# Fitting a nanobody to an ASCH domain

A single tyrosine stands out in the site we are looking at, the only aromatic residue among strands and loops bordered by an acidic helical patch. The target is an ASCH domain-containing protein from Eubacteriales, and the binder is a nanobody. Every verdict on binding, like every structure here, comes from computation rather than measurement.

Here is the target: MDGLIIKKKWLDLIVNGKKTIEIRGSDTKKEGEKIYLLESGTHKIVATAVISATYPISCSDWSEEREEHCVDISYSDLKKRYKTPYAWVLSDVTPIKDIWYYKHPQGAVIWVKNVEVVNKN

And here is the starting nanobody: QVQLVESGGGLVQAGGSLRLSCGASGTISRFFRMGWYRQASGKQRELVASILKDGTTVYADSVKGRFTISRDNAKNTVYLQMNSLKPEDTAVYYCKATEYSSGEPYRYWGQGTQVTVSS

The predicted pose of the binder on its target:
Amino acid sequence: MDGLIIKKKWLDLIVNGKKTIEIRGSDTKKEGEKIYLLESGTHKIVATAVISATYPISCSDWSEEREEHCVDISYSDLKKRYKTPYAWVLSDVTPIKDIWYYKHPQGAVIWVKNVEVVNKN
Amino acid sequence: QVQLVESGGGLVQAGGSLRLSCGASGTISRFFRMGWYRQASGKQRELVASILKDGTTVYADSVKGRFTISRDNAKNTVYLQMNSLKPEDTAVYYCKATEYSSGEPYRYWGQGTQVTVSS
């Protein structure tokens, strides 16, 4: 099962249900797949989720979905970071109650393929 | 085409309770998210509470512990139970629903219902 790397700030909002839209600079082919949510920098596996929809996010979408994406910048600033920003809708977010760790491959920034769980305490 | 109709608003004394209802013209179990937003005069619309398809609920900090969102799929209705009401809860309350189809978001808003809390 693959894992998505997310900074702790955003991952906390995803786990508590406030953030249901992850913002990325490209589409993904993993729509419908169950994935791990991985905390950036700590090698922690925090939850499982499903990417239930993806779409290029428009200016009106950005305004309408502020409470869902939780990102406090203008659409014009978003476009400075991403030529075509995408919304990845996360559903079925299931927190892992124990502390799980994974083996982080060198150079992985966005995705970890076939996550290897190395500690379940 | 989806239509959302709010009801249950009105005038209530501080400390009182109201129950808002949002009836949908279609099956609500298909919606990814349904929720209540409010807009006080001269302010931006803000999230009050939402319920996801999987049953996860989210509340604004200002209402947590006083308000409860719920749904009844058989009646195609989402409720907001508002207890221990305060004058600062005075606003127009809107129902919103979101679904995704063919890689596109669809969002539906109700007309709004006024809630006025007197001191």
């Amino acid at each position: 099962m693959d894992g998505l790397i997310i900074k702790k700030k955003w991952l906390d909002l995803i786990v508590n249900g406030k953030k249901t839209i992850e913002i990325r600079g490209s589409d993904t082919k993993k729509e419908g797949e169950k994935i791990y949510l991985l905390e950036s920098g700590t090698h922690k596996i925090v939850a499982t989720a499903v990417i239930s929809a993806t779409y290029p996010i428009s200016c009106s979408d950005w305004s309408e979905e502020r409470e869902e994406h939780c990102v406090d910048i203008s659409y014009s600033d978003l476009k400075k970071r991403y030529k075509t920003p995408y919304a990845w809708v996360l559903s079925d977010v299931t927190p892992i109650k124990d502390i799980w760790y994974y083996k982080h491959p060198q150079g992985a920034v966005i995705w970890v393929k076939n996550v290897e769980v190395v500690n379940k305490n | 085409q989806v239509q959302l109709v709010e009801s249950g608003g009105g005038l209530v004394q501080a400390g009182g309770s109201l129950r808002l209802s949002c009836g949908a013209s279609g099956t609500i179990s298909r919606f990814f998210r349904m929720g209540w937003y409010r807009q006080a005069s001269g302010k931006q619309r803000e999230l009050v509470a939402s319920i996801l398809k999987d049953g996860t609920t989210v509340y604004a900090d200002s209402v947590k512990g006083r308000f409860t969102i719920s749904r009844d799929n058989a009646k195609n209705t989402v409720y907001l139970q508002m207890n221990s009401l305060k004058p600062e809860d005075t606003a127009v309350y809107y129902c919103k629903a979101t679904e995704y189809s063919s890689g596109e978001p669809y969002r539906y808003w109700g007309q709004g219902t006024q809630v006025t809390v007197s001191s």

Numbering runs sequentially along each chain, with no antibody scheme. All mutations are in the binder, and we compare each mutant with the best design so far, which we call the reference.

## Serine in place of Gly103

We begin with a serine in CDR3, and it is predicted to be helpful. Like the glycine, it only grazes the target's Thr54 and Tyr55, so the contacts do not explain the gain. This mutant becomes the reference.

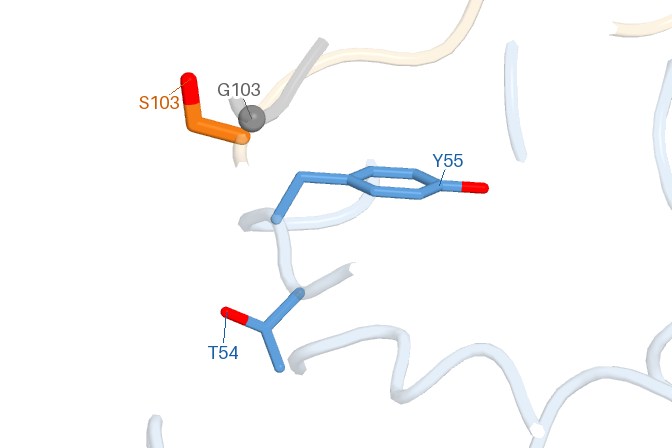
Serine in place of Gly103 beside Thr54 and Tyr55, with the old residue gray, the new one orange and the target's residues blue. These views use one predicted model apiece and draw its polar contacts as dashes; the discussion ignores those that don't recur across predictions.

## Histidine in place of Phe32, tyrosine in place of Arg107

Together, these mutations are predicted to stabilize the complex. In CDR1, Phe32 rests against the target's Thr20, Val89 and Ser91. Histidine keeps a ring on Thr20 and Val89 while hydrogen bonding to Ser91 and the backbone of Leu90, plausibly a better match for a partly polar strand surface.

In CDR3, Tyr107 trades arginine's salt bridges with the target's Asp61 and Glu65 for hydrogen bonds, and lies against Glu64 and Glu65. The binder's Lys96 moves its salt bridge from Glu68 to Glu64, and its Tyr100 gains a hydrogen bond to Glu65. We cannot divide the credit, and both mutations go forward.

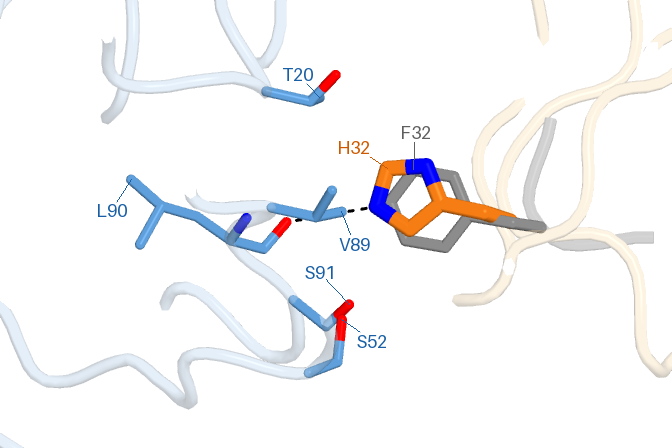
Histidine in place of Phe32, with the target's Thr20, Val89, Leu90 and Ser91.

## Glycine in place of Thr98, phenylalanine in place of Tyr100, glycine in place of Pro105

This CDR3 mutant is predicted to be very harmful. In the reference, Tyr100 lies against the target's Ala53, Tyr55, Glu65 and Val89, Pro105 leans on Tyr55, and Thr98 is peripheral. The mutant cannot be placed reliably. Phenylalanine lacks the hydroxyl to bond with Glu65, and the glycines may loosen the loop.

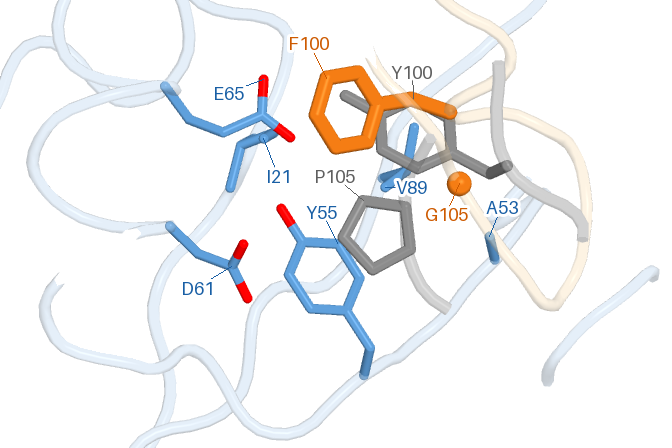
Phenylalanine in place of Tyr100 and glycine in place of Pro105, laid onto the reference pose near the target's Ala53, Tyr55, Glu65 and Val89.

## Tyrosine in place of His32, valine in place of Pro105, arginine in place of Tyr107

These three are predicted to destabilize the complex greatly. Tyr32 keeps the hydrogen bond to the target's Leu90 backbone but loses the one to Ser91, along with the Thr20 contact. Val105 still meets Tyr55. Arg107 recovers its salt bridges, yet the binder loses the Lys96 bridge to Glu64 and the Tyr100 bond to Glu65. Matching charges at one position may come at a cost to its neighbors.

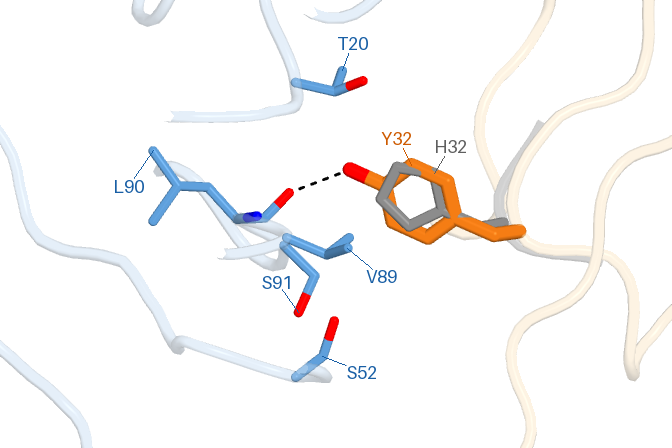
Tyrosine in place of His32, with the target's Thr20, Val89, Leu90 and Ser91.

## Isoleucine in place of Arg33, tyrosine in place of Val58

The prediction for this pair is severe destabilization. In the reference, Arg33 of CDR1 forms a salt bridge with the target's Glu68, and Val58 of CDR2 sits against the loop at Gly17 and Lys18. Neither replacement holds a lasting contact. The binder shifts, and its His32 leaves Thr20, Val89 and Leu90. Lost charge, added bulk or both could be responsible.

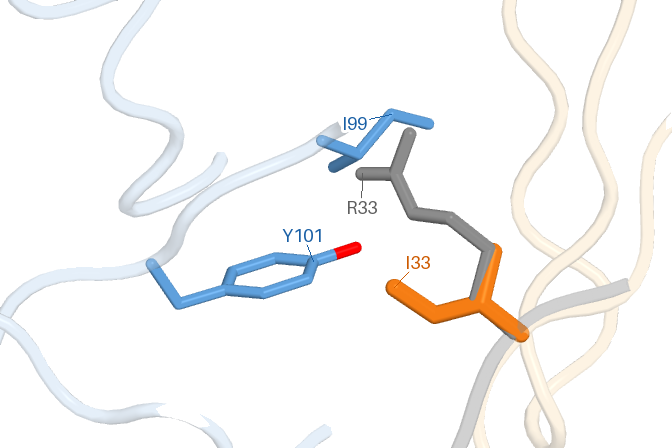
Isoleucine in place of Arg33, with the old binder laid onto the new pose near the target's Ile99 and Tyr101.

## Arginine in place of Glu104

Reversing this CDR3 charge is predicted to be harmless, with no clear benefit. Either side chain only brushes the target's Tyr55, which may explain the tolerance. Elsewhere, the binder's Lys96 regains a salt bridge to Glu68, and its Tyr100 stops pressing against Glu65. We keep the reference.

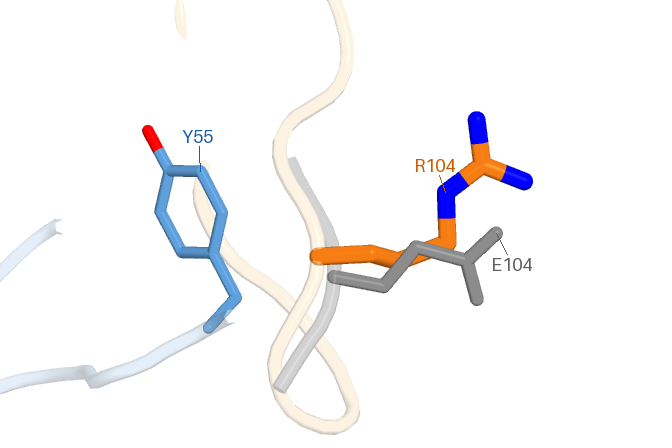
Arginine in place of Glu104, beside the target's Tyr55.

## Aspartate in place of Tyr100, arginine in place of Tyr107

Replacing both tyrosines is predicted to be highly harmful. No trustworthy pose emerges, so we reason from the old contacts. Aspartate would take a ring away from the target's Ala53, Tyr55 and Val89 and bring negative charge near Glu65, while arginine would remove the ring lying along Glu64 and Glu65.

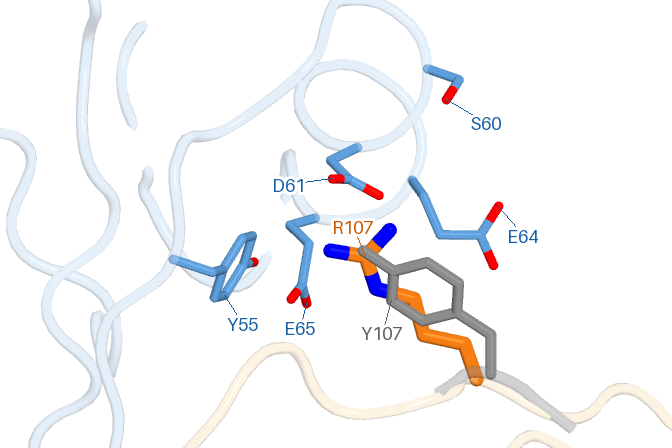
Arginine in place of Tyr107, laid onto the reference pose near the target's Asp61, Glu64 and Glu65.

## Lysine in place of Arg33, threonine in place of Leu52, asparagine in place of Thr56

Here the modelled complex is strongly destabilized. Lys33 preserves the salt bridge to the target's Glu68. In CDR2, the smaller Thr52 hardly reaches Thr20, where leucine sits snugly, and position 56 stays marginal. Although the binder's Asp54 gains a hydrogen bond to the backbone of Asp92, it also approaches that residue's negative charge. The binder's His32 loses Thr20 and its bonds to Leu90 and Ser91, perhaps because Leu52 helps to seat it.

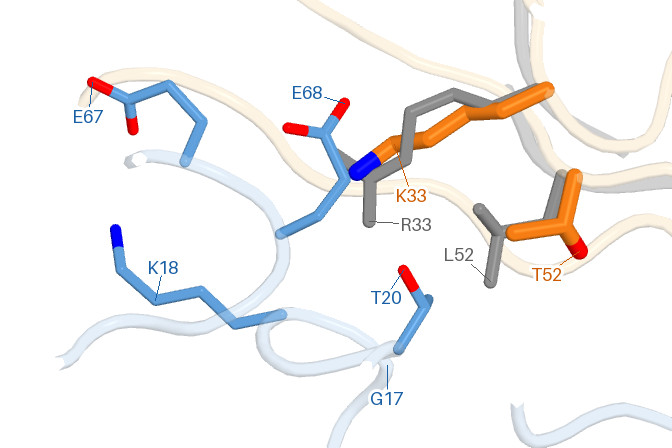
Lysine in place of Arg33 and threonine in place of Leu52, with the target's Thr20, Glu67 and Glu68.

## Valine in place of Asp54, leucine in place of Thr98, lysine in place of Tyr107

This combination is predicted to do great harm. Asp54 only skims the target's Val93, and Thr98 its Glu65 and Glu68, whereas Tyr107 is closely engaged with the acidic patch. Losing that ring is a plausible cause, as is crowding by leucine, but the mutant's placement is too uncertain to tell.

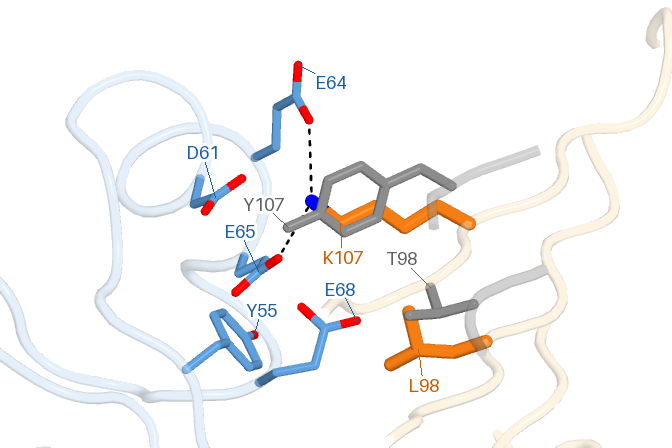
Lysine in place of Tyr107 and leucine in place of Thr98, with the target's Asp61, Glu64, Glu65 and Glu68.

## Threonine in place of Val58, glycine in place of Ser103, arginine in place of Glu104

This trio is predicted to stabilize the complex. Threonine, shaped like valine but more polar, keeps the fit against the target's Gly17 and Lys18. Positions 103 and 104 stay on the fringe near Tyr55. The binder's Lys96 adds a salt bridge to Glu68, and its Tyr100 eases off Glu65 while keeping the hydrogen bond.

Those shifts also occur with Arg104 alone, without benefit, so the contacts leave this gain unexplained. All three mutations enter the reference, returning position 103 to glycine.

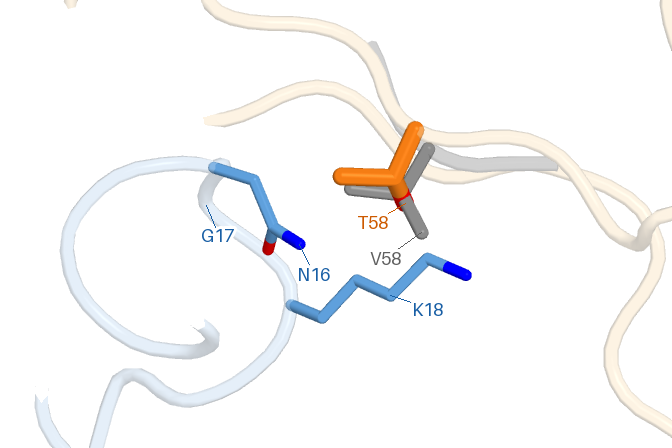
Threonine in place of Val58, with the target's Asn16, Gly17 and Lys18.

## Glycine in place of Arg33

Removing this one side chain is predicted to be very harmful. Arginine lies against the target's Glu68 and pairs with its charge, while glycine makes no persistent contact. Because the mutation stands alone, we can pin the loss on position 33, probably through the missing salt bridge, though a looser CDR1 may contribute.

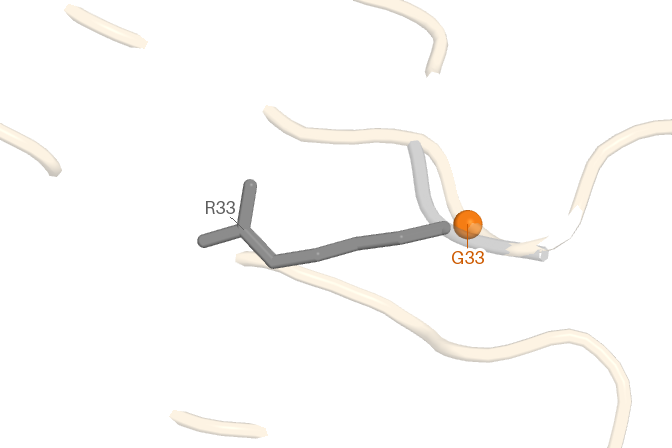
Glycine in place of Arg33, with the old binder laid onto the new pose and no target residue near enough to draw.

## Isoleucine in place of Arg33, histidine in place of Gly103, isoleucine in place of Tyr107

A large destabilization is predicted for this mutant, and its pose is unresolved. Isoleucine can supply neither Arg33's salt bridge to the target's Glu68 nor Tyr107's hydrogen bonds to Asp61 and Glu65, so it likely suits this acidic surface poorly. We cannot separate the effect of histidine at the rim.

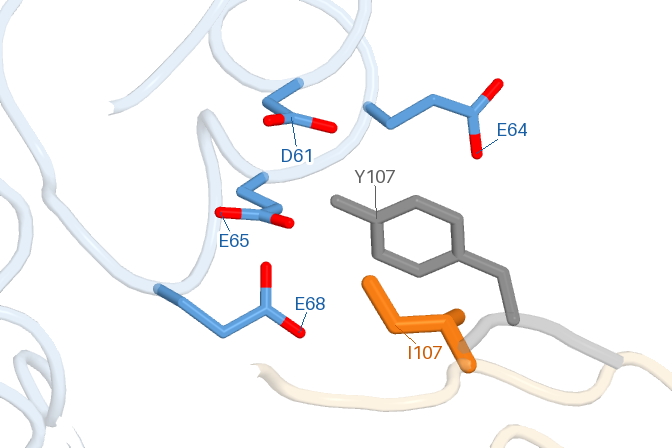
Isoleucine in place of Tyr107, with the target's Asp61, Glu64, Glu65 and Glu68.

## Lysine in place of Tyr100, threonine in place of Pro105

These CDR3 mutations are predicted to destabilize the complex sharply. Both original rings rest on the target's Tyr55, and we have no dependable pose for their replacements. Lysine might complement Glu65, but it offers no flat face to Ala53, Tyr55 and Val89. Threonine, meanwhile, gives up proline's backbone restraint.

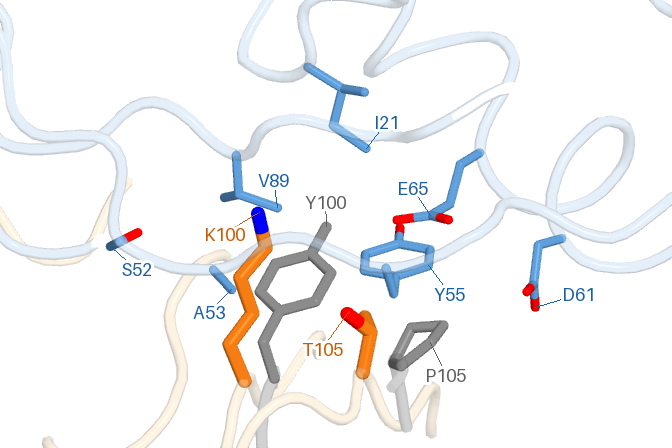
Lysine in place of Tyr100 and threonine in place of Pro105, laid onto the reference pose near the target's Ala53, Tyr55, Glu65 and Val89.

## Tyrosine in place of His32, valine in place of Pro105, arginine in place of Tyr107, on the current reference

In this background, the set is again predicted to be highly harmful. Tyr32 now retains the target's Thr20, and Val105 reaches Glu65 as well as Tyr55. Still missing, despite Arg107's salt bridges, are the hydrogen bond to Ser91, the binder's Lys96 bridge to Glu64 and its Tyr100 bond to Glu65. These recurring losses look like the better explanation.

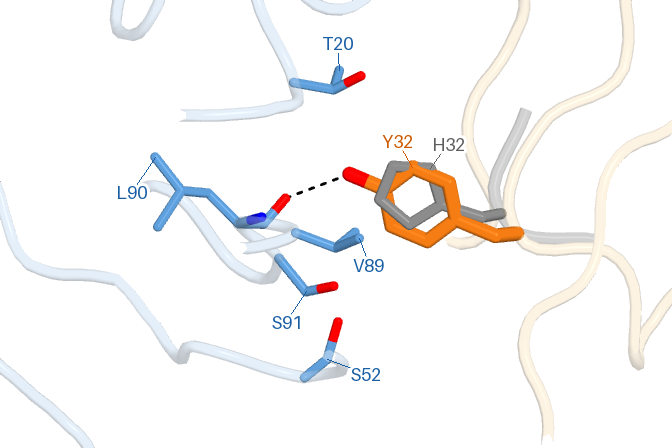
Tyrosine in place of His32, among the target's Thr20, Ser52, Val89, Leu90 and Ser91.

## Tyrosine in place of Leu52, methionine in place of Asp54

This CDR2 pair is predicted to destabilize the complex badly. Locally it looks attractive: Tyr52 adds a hydrogen bond to the target's Thr20, and Met54 meets Asp92 without aspartate's repulsion. But the binder's His32 loses Thr20 and its bonds to Leu90 and Ser91. The larger side chains may be displacing CDR1.

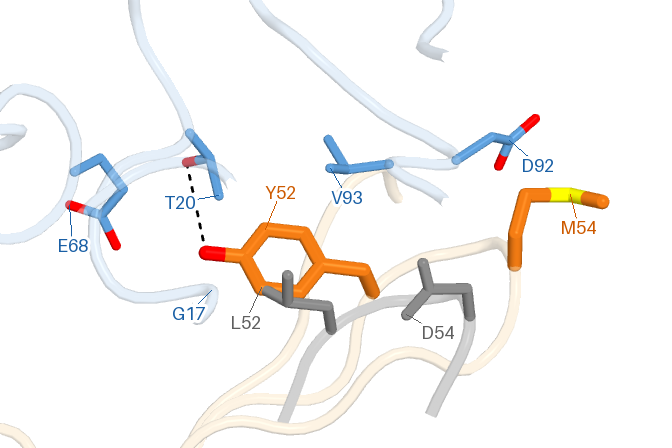
Tyrosine in place of Leu52 and methionine in place of Asp54, with the target's Thr20, Asp92 and Val93.

## Histidine in place of Tyr59

Histidine at this CDR2 position is predicted to be harmless, leaving things about level. Tyrosine makes only glancing contact with the target's Lys18, and histidine has no regular partner, so there seems little to lose. The reference stands.

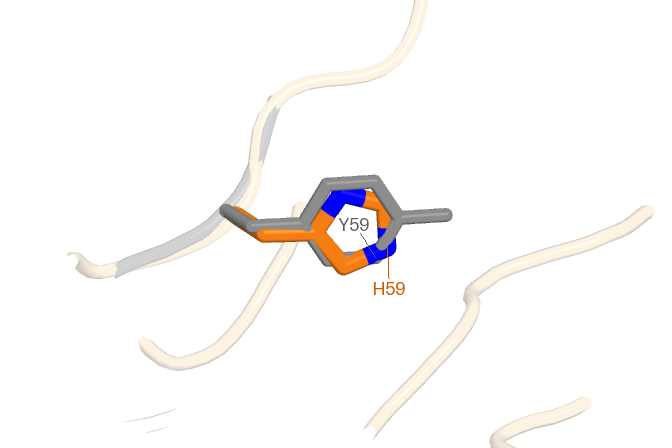
Histidine in place of Tyr59, with no target residue near enough to draw.

## What the target asks of a binder

The best design overall has histidine in place of Phe32, threonine in place of Val58, arginine in place of Glu104 and tyrosine in place of Arg107. Its interface is confidently modelled, and its complex is predicted to be far more stable than the starting one.

Here is its sequence: QVQLVESGGGLVQAGGSLRLSCGASGTISRFHRMGWYRQASGKQRELVASILKDGTTTYADSVKGRFTISRDNAKNTVYLQMNSLKPEDTAVYYCKATEYSSGRPYYYWGQGTQVTVSS

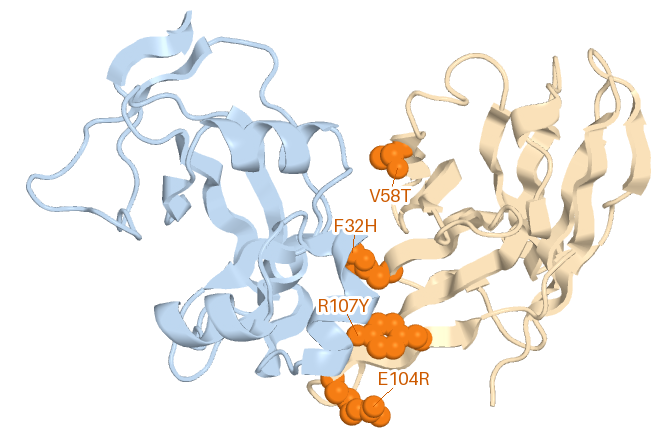
The final complex, with the target pale blue, the binder pale orange and side chains that differ from the start as orange spheres.

Along the strands, the predictions favor a compact, hydrogen-bonding ring at binder position 32, reaching the target's Leu90 and Ser91, with the binder's Leu52 nearby on Thr20. Around the target's Tyr55, they favor the rings of Tyr100 and Pro105. Against the target's Gly17 and Lys18, they favor a small branched residue at position 58.

On the acidic patch, they favor both charge and neutral hydrogen bonding: the binder's Arg33 on Glu68, Lys96 between Glu64 and Glu68, Tyr107 on Asp61 and Glu65, and the untested framework Trp109 on Glu64. Binder positions 59 and 104 appear more forgiving.

The clearest thing to avoid is stripping the side chain from position 33. With less certainty, since those mutations come in groups, the predictions also argue against replacing Tyr100 or Tyr107, and against CDR2 changes that gain a local contact while unseating His32.